The surface of MacB covered by this antibody Fv was built mostly from helices and loops, with hydrophobic and aromatic side chains set among charged and polar ones. MacB is the macrolide export ATP-binding/permease protein of Enterobacterales. All structures and binding effects described here were computed, and none were measured.

Target sequence: MINLHIREKKFRDKTILIDTSMEIMEGGFYIITGPSGVGKSSLLNIIGLLDGDFFGDYIFYGEKICSCDRNKMQELRRLYFGYVFQDSLINERQDLTRNTLCSVEYSKQKDKKKNVDQLLSMVGLHFKNGCSSVLSGGEKQRLALARALIKQPKILLADEPTASLDRENKKVIMNILNSFNNDGGTIIMVTHDFELITNNMEVITLNNC

Starting design: VH: QVQLQESGPGLVKPSETLSLTCTVSGFSVGNNAWHWVRQAPGKGLEWLGVIRSLGITNYNTPFTSRLTISVDTSKNQFSLKLSSVTAADTAVYYCARQSLGGLDHWGQGTLVTVSS VL: EIVLTQSPDFQSVTPKEKVTITCRASQSVVYDLHWYQQKPDQSPKLLIKHVSTLQSGIPSRFSGSGSGTDFTLTINSLEAEDAATYYCQQSLSYPRTFGQGTKLEIK

The two are predicted to dock like this:
Amino acid sequence: MINLHIREKKFRDKTILIDTSMEIMEGGFYIITGPSGVGKSSLLNIIGLLDGDFFGDYIFYGEKICSCDRNKMQELRRLYFGYVFQDSLINERQDLTRNTLCSVEYSKQKDKKKNVDQLLSMVGLHFKNGCSSVLSGGEKQRLALARALIKQPKILLADEPTASLDRENKKVIMNILNSFNNDGGTIIMVTHDFELITNNMEVITLNNC
Amino acid sequence: QVQLQESGPGLVKPSETLSLTCTVSGFSVGNNAWHWVRQAPGKGLEWLGVIRSLGITNYNTPFTSRLTISVDTSKNQFSLKLSSVTAADTAVYYCARQSLGGLDHWGQGTLVTVSS
Amino acid sequence: EIVLTQSPDFQSVTPKEKVTITCRASQSVVYDLHWYQQKPDQSPKLLIKHVSTLQSGIPSRFSGSGSGTDFTLTINSLEAEDAATYYCQQSLSYPRTFGQGTKLEIK
């Protein structure tokens, strides 16, 4: 699916990644680990086509992706990638349906609305009405997953998706991620919580430069 | 080795419900997405719907009011119910397993005829 | 809904010839296009996944190419056993859709 070679990645004039290579296979569940500040989030952003500012090669299904081709990168981000961050980024002034649909192109939102109830049920929120401000942190993170999943991504990028959650909410988030992976979805996750790692996951360890 | 086999009545009366079961062996039905596809005699393939992990379904637009796909994990089966059938629903019905977007394993197919 | 249009609908071909079948999508499916072979009275069989990835046990004379909206299945020296109907299918979005099919017959 993805073959990535990073010869050099700089942040504020410091090299944070050097000679970093990886192959992401379809349907894989990948865990990025390493010391704080080693470039885990930068690597995730490069994989997710959110950051094209690096020296190296990005190959997607055998096609080299040029960071200068902004239209191609935008098409791939829109059609292939879903994103989940530690901060859920939920709009607390909007209801669950509106928060779920915000990742969908405006022209397609009407067609996706009928799927919202199924997704809210999948994340355990189908019984909730009203503003998102009444949700717990764990419920907000589950809503963020529904938002990422409504666009039907093939690849899900998760940056510390469970870091601020209690044990029960960590299990719920991980069950949803495993369900996406069981359906053939590809996951790349940054986490410091080693108890979440199972033997069907592949660990990618980053080291300091 | 993954194998899928459709079963159910070969003849259904108009206005009744068509009911089929796909029995899965060599793989757990709870761990994947499972599809129904049909083919009218002499015609092409028509996708009907899917059931995914956690019981989430997607149905083809013409069938959203008539189609139900469900899973029975205790029997390692998934099933199709199509209500209010007409002669236009006469087809060979296939069950299939999703593998990374493609349908890599198919049942042998079962002909269902809708007739009085 | 993404409509897939195959060309030709039907082709009579001599063994050992190169055969090309096309599939055009009404909107971009990027790389989420798959090819199936269906012989008479048999279930469809997955040949190629994601445009060009040949499935295990499929002869190397089959190949696929394309991206976006225009895709091609190539049989590079047709054999008699390749007489079948061929379908493309997209998996980018729901509903999943198939092309109308291309029937190949031997001479």
């Amino acid at each position: 699916m993805i073959n990535l070679h990073i010869r050099e990645k700089k942040f504020r004039d410091k090299t944070i990644l050097i000679d970093t290579s990886m192959e992401i296979m379809e349907g894989g569940f990948y865990i990025i680990t390493g010391p704080s500040g080693v470039g885990k989030s930068s690597l995730l952003n490069i994989i997710g086509l959110l950051d094209g500012d690096f020296f190296g090669d990005y190959i997607f299904y055998g096609e080299k992706i040029c960071s200068c081709d902004r239209n191609k990168m935008q098409e791939l981000r829109r059609l292939y990638f879903g994103y989940v961050f530690q901060d859920s980024l939920i709009n607390e002034r909007q209801d669950l349906t509106r928060n779920t649909l915000c990742s969908v192109e405006y022209s397609k939102q009407k067609d996706k609305k009928k799927n919202v109830d199924q997704l809210l049920s999948m994340v355990g929120l189908h019984f909730k009405n009203g503003c998102s401000s009444v949700l717990s942190g764990g419920e907000k993170q589950r809503l963020a997953l529904a938002r990422a999943l409504i666009k039907q991504p093939k690849i899900l990028l998760a940056d510390e998706p469970t870091a601020s959650l209690d044990r029960e909410n960590k299990k719920v988030i991980m069950n949803i991620l495993n369900s996406f992976n069981n359906d053939g979805g590809t996951i790349i996750m940054v986490t410091h919580d080693f108890e979440l790692i199972t033997n069907n996951m592949e660990v990618i360890t980053l080291n300091n430069c | 080795q993954v194998q899928l086999q459709e079963s159910g009545p070969g003849l259904v009366k108009p206005s009744e419900t068509l009911s089929l079961t796909c029995t899965v062996s060599g793989f757990s039905v709870g761990n994947n997405a499972w599809h129904w596809v049909r083919q009218a005699p002499g015609k092409g393939l028509e996708w009907l719907g899917v059931i995914r992990s956690l019981g989430i379904t997607n149905y083809n637009t013409p069938f959203t009011s008539r189609l139900t796909i469900s899973v029975d994990t205790s029997k390692n089966q998934f099933s199709l119910k199509l209500s209010s059938v007409t002669a236009a629903d006469t087809a060979v019905y296939y069950c299939a397993r999703q593998s990374l977007g493609g349908l890599d394993h198919w049942g042998q197919g079962t002909l269902v005829t809708v007739s009085s | 809904e993404i409509v897939l249009t195959q060309s030709p609908d039907f082709q009579s071909v001599t063994p050992k010839e190169k055969v090309t079948i096309t599939c055009r999508a009404s909107q971009s499916v990027v790389y989420d296009l798959h090819w199936y072979q269906q012989k008479p009275d048999q279930s469809p069989k997955l040949l190629i996944k994601h445009v060009s990835t040949l499935q295990s046990g499929i002869p190397s004379r089959f190949s696929g190419s394309g991206s976006g909206t225009d895709f091609t299945l190539t049989i590079n020296s047709l054999e008699a056993e390749d007489a079948a109907t061929y379908y493309c299918q997209q998996s980018l979005s729901y509903p999943r859709t198939f092309g109308q099919g291309t029937k190949l017959e031997i001479k």

Numbering is sequential along each chain rather than by an antibody scheme, and numbered residues without a chain label belong to MacB. At the start, the heavy chain's CDR-H2 lay against Gln118, Met122, Ser179 and Asp183, while the light chain covered Tyr61, Leu79, Tyr80 and Lys154. Each trial was compared with the baseline, the best design up to that point.

Trial 1 combined heavy-chain L100Y with light-chain L92Y. The first leucine had rested against Glu26 and Gly184, the second against Leu79. With both changes introduced, the predicted verdict for binding was severe impairment. No reliable bound structure emerged. The rings may have been too bulky, though the pair alone could not show which was responsible.

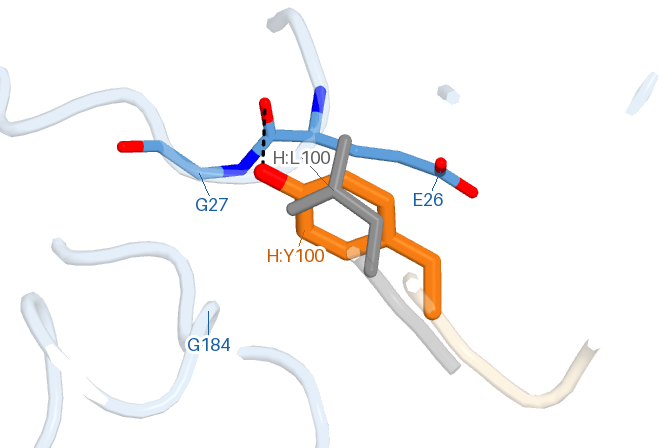
Heavy-chain L100Y is shown near Glu26, Gly27 and Gly184, with the old side chain gray, the new one orange and the target's residues blue. Dashes in these pictures mark polar contacts in a single prediction; the text follows the consensus of the predictions, so the two can differ.

Trial 2 made heavy-chain I56G, where isoleucine had touched Gln118 and Met122. Predicted binding worsened greatly, and the Fv could not be placed with confidence. Glycine probably cost both hydrophobic contact and loop rigidity.

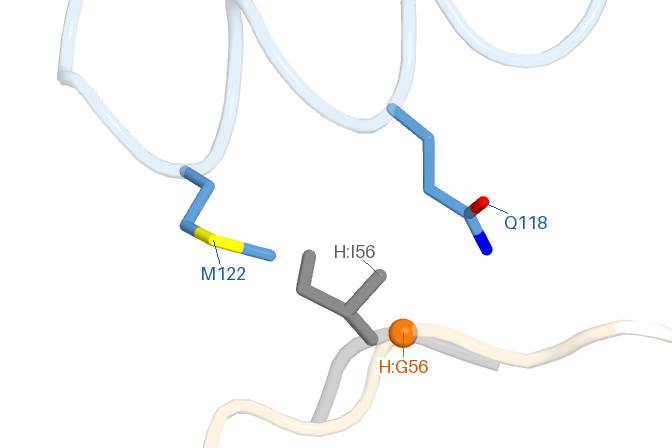
Heavy-chain I56G is shown beside the target's Gln118 and Met122.

Trial 3 paired heavy-chain L100I, at the Glu26 and Gly184 contact, with light-chain V30T, where valine had touched Tyr80. The changes rendered the binder about as potent as before in the prediction, and were not kept. Isoleucine met Glu26 and Gly27, and threonine met Glu75 and Tyr80. Elsewhere, heavy-chain Arg52 left Asp183 and light-chain Tyr31 lost its backbone hydrogen bond to Tyr80, so gains and losses may have cancelled.

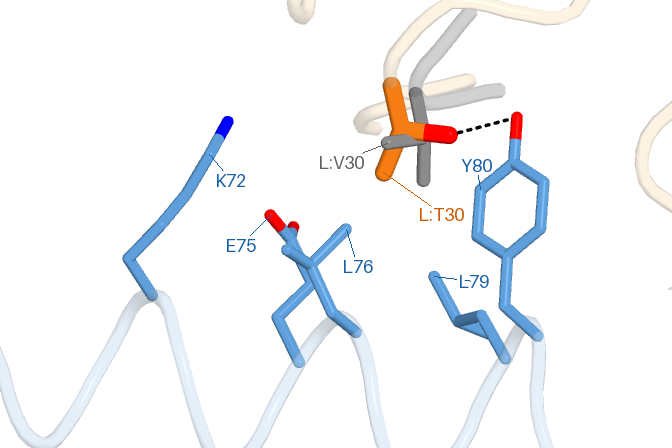
Light-chain V30T is shown with Lys72, Glu75, Leu76, Leu79 and Tyr80.

Trial 4 tested heavy-chain S53I. The serine had touched Ser179 and hydrogen-bonded to Asp183 through both backbone and side chain. With isoleucine in place, the binder was expected to bind far worse. The complex was too uncertain to read, but losing the hydroxyl and adding bulk probably disrupted a close polar fit.

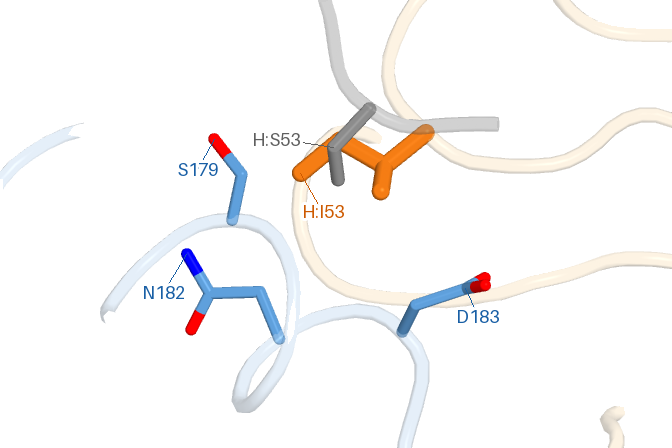
Heavy-chain S53I is shown near Ser179, Asn182 and Asp183.

Trial 5 introduced light-chain L92Y alone, at the Leu79 contact. The computed verdict was severe impairment, with no dependable binding geometry. This change was therefore enough to produce a loss like that of trial 1, perhaps through crowding, and the effect of heavy-chain L100Y remained unknown.

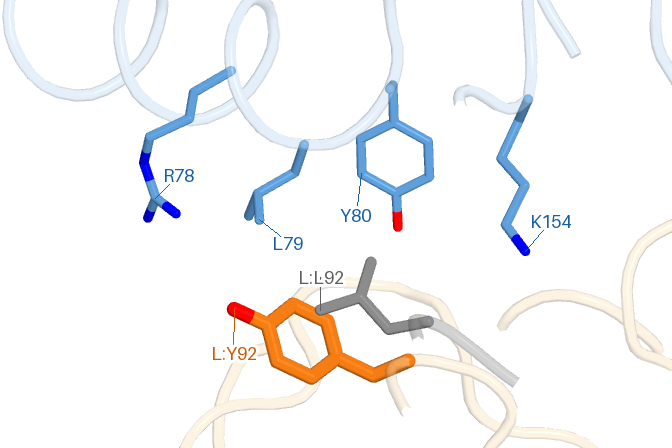
Light-chain L92Y is shown with Arg78, Leu79, Tyr80 and Lys154.

Trial 6 made light-chain V30I/Y31W. The valine had touched Tyr80, while the tyrosine had lain against Phe60, Tyr61 and Glu63, hydrogen-bonding to Glu63 and, through its backbone, to Tyr80. Modelled binding worsened sharply, leaving no trustworthy complex. Tryptophan is larger and lacks the hydroxyl, which offered a likely explanation, although neither change was tested alone.

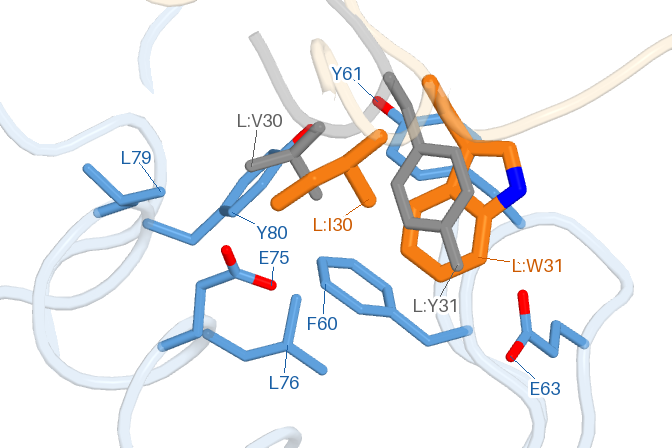
Light-chain V30I/Y31W is shown with Phe60, Tyr61, Glu63, Leu79 and Tyr80.

Trial 7 joined heavy-chain L100S and light-chain L92E, replacing the leucines that had touched Glu26 and Gly184, and Leu79, respectively. The pair rendered the binder less potent in the prediction. Serine retained only Glu26, and glutamate still reached Leu79. Reduced hydrophobic contact at either position could have explained the decline.

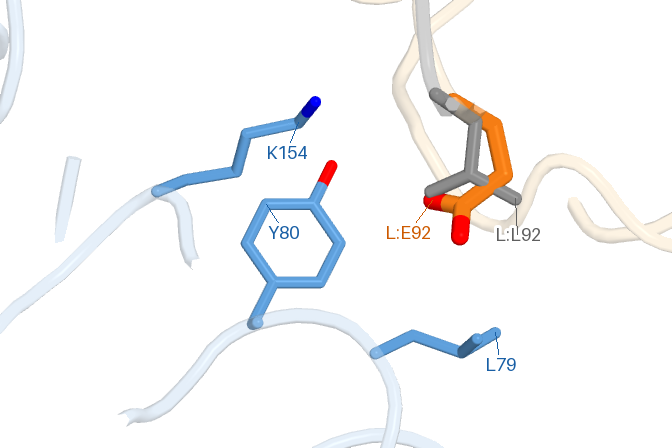
Light-chain L92E is shown beside Leu79, Tyr80 and Lys154.

Trial 8 combined heavy-chain T57S and light-chain H50L. The threonine had hydrogen-bonded to Gln118, and the histidine had bonded to Glu26 while resting against it and Tyr61. With these changes in place, far weaker binding was expected, and no clear arrangement was found. Leucine cannot replace histidine's hydrogen bond, a plausible cause, but the serine may also have contributed.

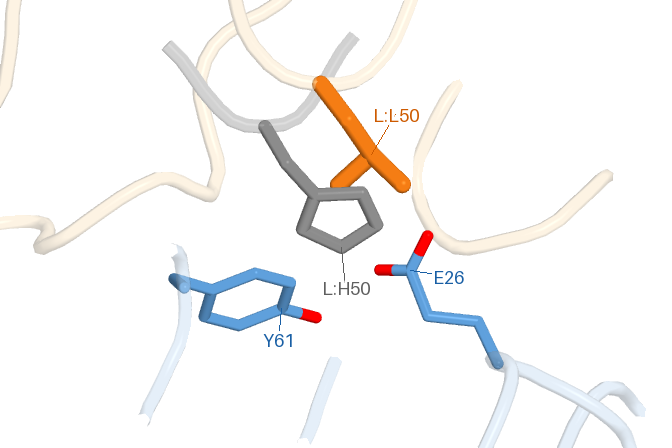
Light-chain H50L is shown with Glu26 and Tyr61.

Trial 9 tested heavy-chain R52D, where arginine had leaned against Asp183. The predicted verdict was severe impairment. The Fv had no reliable placement, but repulsion between the new carboxylate and Asp183 was a reasonable inference.

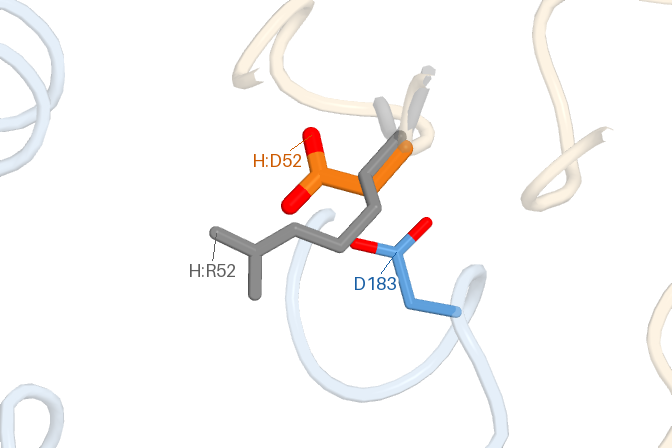
Heavy-chain R52D is shown near Asp183, with the variant laid onto the earlier design's pose.

Trial 10 replaced the same arginine beside Asp183 through heavy-chain R52N. Predicted binding improved, and this became the baseline. Asparagine kept the Asp183 contact while its neighbours rearranged: heavy-chain Leu54 left Met122 and gained a backbone hydrogen bond to Gln118, and heavy-chain Ile56 moved from Gln118 and Met122 to Asn115 and Leu119. A compact, neutral residue apparently let the loop settle more favorably.

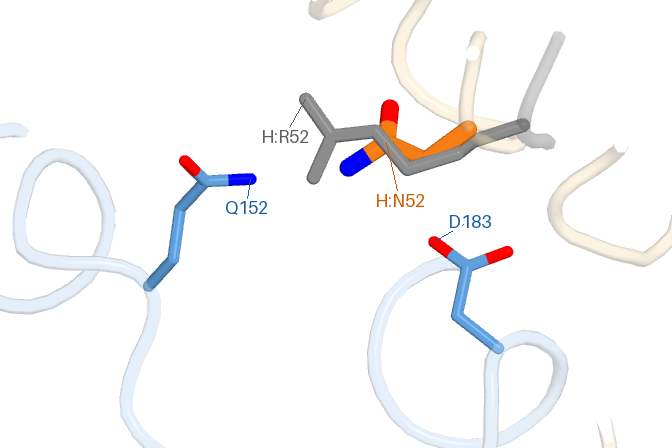
Heavy-chain R52N is shown with Gln152 and Asp183.

Trial 11 made light-chain L92I/S93D. The leucine had touched Leu79, and the serine had no consistent partner. The changes rendered the binder more potent in the prediction and were carried forward. Isoleucine reached both Leu79 and Tyr80, aspartate formed a salt bridge with Lys108, and heavy-chain Thr57 gained a hydrogen bond to Lys114. Broader packing, charge pairing or both may have helped.

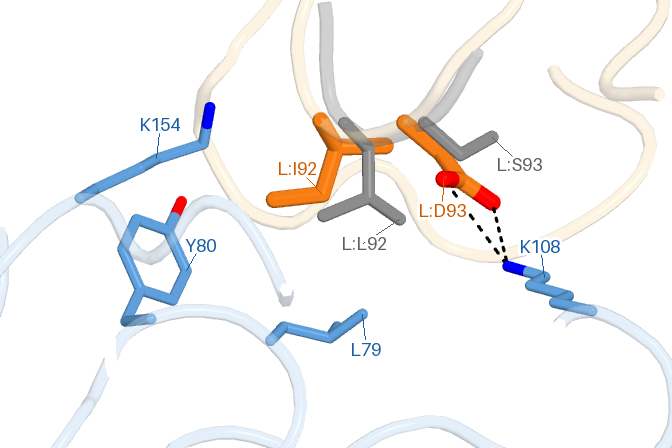
Light-chain L92I/S93D is shown with Leu79, Tyr80, Lys108 and Lys154.

Trial 12 tested heavy-chain N31Q/N58L. The first asparagine had grazed Asn182, and the second had hydrogen-bonded to Gln152. With both replaced, the binder was expected to bind worse. Glutamine still only brushed Asn182, while leucine made faint contact with Asn115 and Gln152. The lost Gln152 bond was a likely cause, along with a CDR-H2 shift back toward Met122 that cost the backbone bond to Gln118.

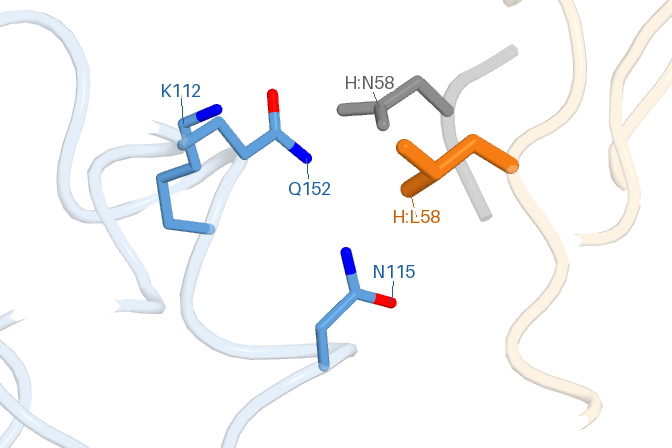
Heavy-chain N58L is shown near Lys112, Asn115 and Gln152.

Trial 13 introduced heavy-chain N52D, where asparagine had rested against Asp183. The computed verdict for binding was severe impairment. Aspartate put a negative charge next to Asp183, and the loop's hydrogen bonds to Gln118 and Lys114 disappeared. Because asparagine and aspartate are nearly the same shape, this pointed to charge repulsion, in agreement with trial 9.

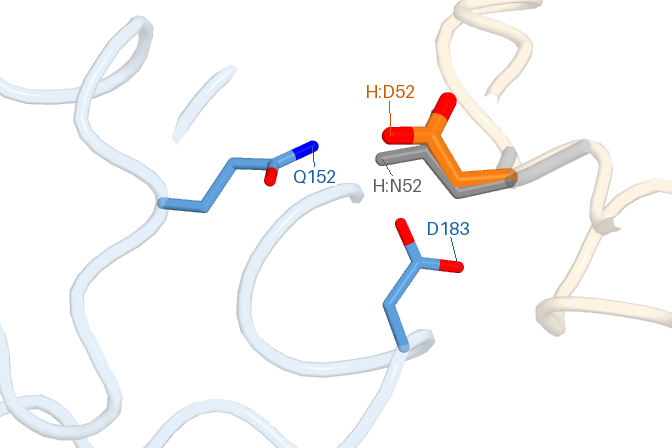
Heavy-chain N52D is shown with Gln152 and Asp183.

Trial 14 paired heavy-chain T57E with light-chain I92E. In this baseline, threonine had hydrogen-bonded to Lys114 and, by its backbone, to Asn115, while isoleucine had touched Leu79 and Tyr80. Predicted binding worsened greatly. The heavy-chain glutamate formed a salt bridge with Lys114, but the light-chain glutamate lost Tyr80, light-chain Ser91 lost its backbone bond to Lys154, and heavy-chain Asn52 left Asp183. The new salt bridge apparently could not repay such losses.

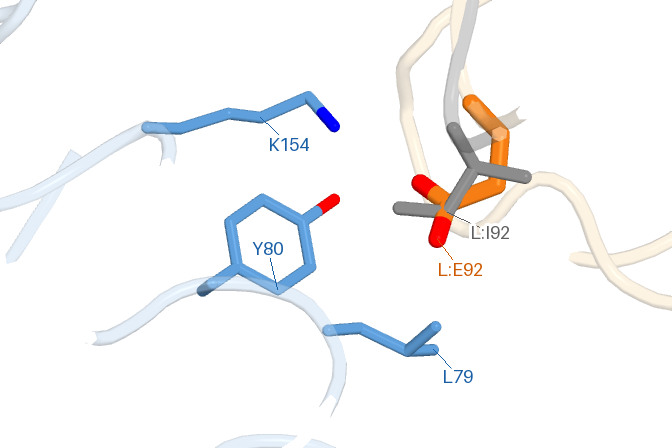
Light-chain I92E is shown beside Leu79, Tyr80 and Lys154.

Trial 15 combined heavy-chain S53Q and light-chain S28H. The first serine had hydrogen-bonded to Asp183 and the backbone of Ser179, and the second had skimmed Glu75. With the pair in place, much poorer binding was expected. Glutamine touched Ser179 and Asp183 without those bonds, and histidine only grazed Lys72 and Glu75. Together with trial 4, this suggested that the heavy-chain site needed a small hydroxyl-bearing residue.

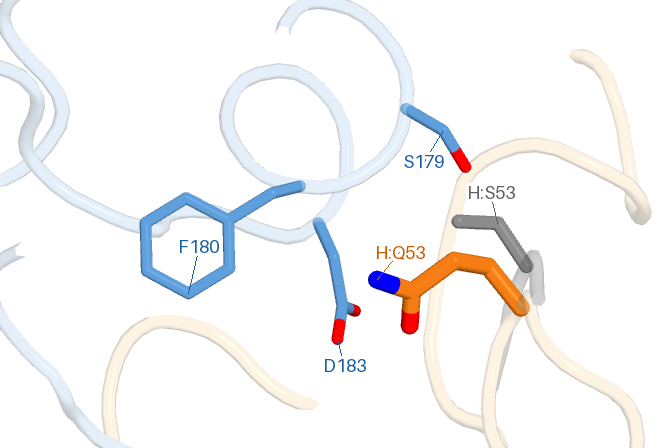
Heavy-chain S53Q is shown near Ser179, Phe180 and Asp183.

Trial 16 made light-chain V30L/D32E. The valine had touched Tyr80, and the aspartate had lain against Tyr80 and Lys154, with a hydrogen bond to the former and a salt bridge to the latter. The predicted verdict for binding was improvement, and both changes were kept. Leucine spread across Glu75, Leu76, Leu79 and Tyr80. Glutamate retained the old contacts except the salt bridge, and light-chain Tyr31 gained packing and a backbone hydrogen bond with Tyr80. Fuller coverage of this helix probably helped, though neither change could be credited alone.

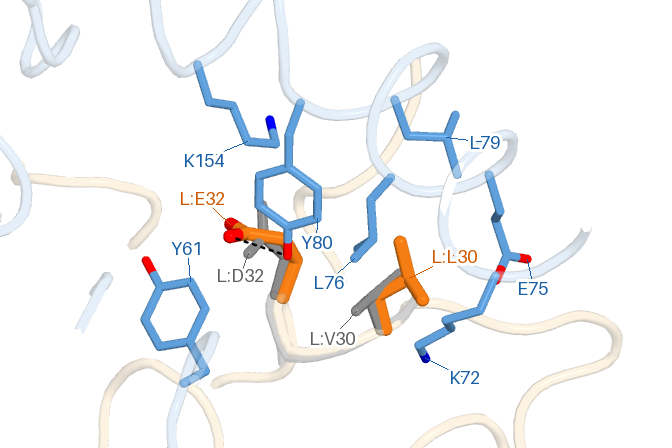
Light-chain V30L/D32E is shown with Glu75, Leu76, Leu79, Tyr80 and Lys154.

The best design thus carried heavy-chain R52N and light-chain V30L/D32E/L92I/S93D. It was predicted to bind far better than the start, and its interface was modelled with confidence.

Final design: VH: QVQLQESGPGLVKPSETLSLTCTVSGFSVGNNAWHWVRQAPGKGLEWLGVINSLGITNYNTPFTSRLTISVDTSKNQFSLKLSSVTAADTAVYYCARQSLGGLDHWGQGTLVTVSS VL: EIVLTQSPDFQSVTPKEKVTITCRASQSVLYELHWYQQKPDQSPKLLIKHVSTLQSGIPSRFSGSGSGTDFTLTINSLEAEDAATYYCQQSIDYPRTFGQGTKLEIK

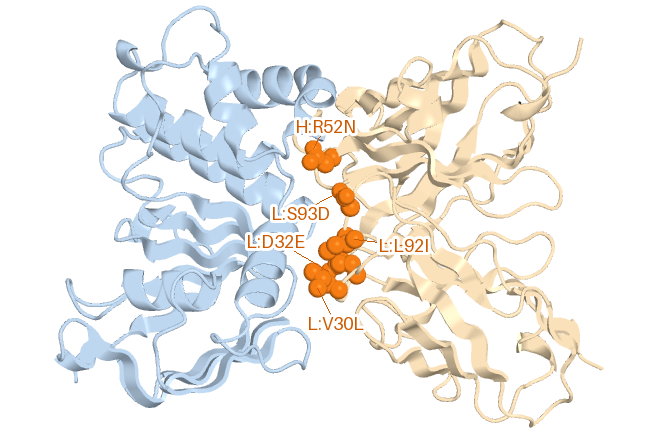
The whole final complex is shown with the target pale blue, the binder pale orange and the side chains that differ from the start as orange spheres.

On the heavy chain, the predictions favored a close polar fit around Asp183, with neutral asparagine at position 52 and serine at 53. They also favored a hydrophobic side chain at 56 and, less certainly, hydrogen-bonding residues at 57 and 58 and an aliphatic one at 100. On the light chain, where most evidence came from paired changes, they favored aliphatic residues at 30 and 92 against Leu79 and Tyr80, acidic residues at 32 and 93 near Lys154 and Lys108, and keeping tyrosine at 31 and histidine at 50. The choices to avoid, by these predictions, were negative charge at heavy-chain 52, bulk at heavy-chain 53, glycine at heavy-chain 56, and tyrosine or probably glutamate at light-chain 92.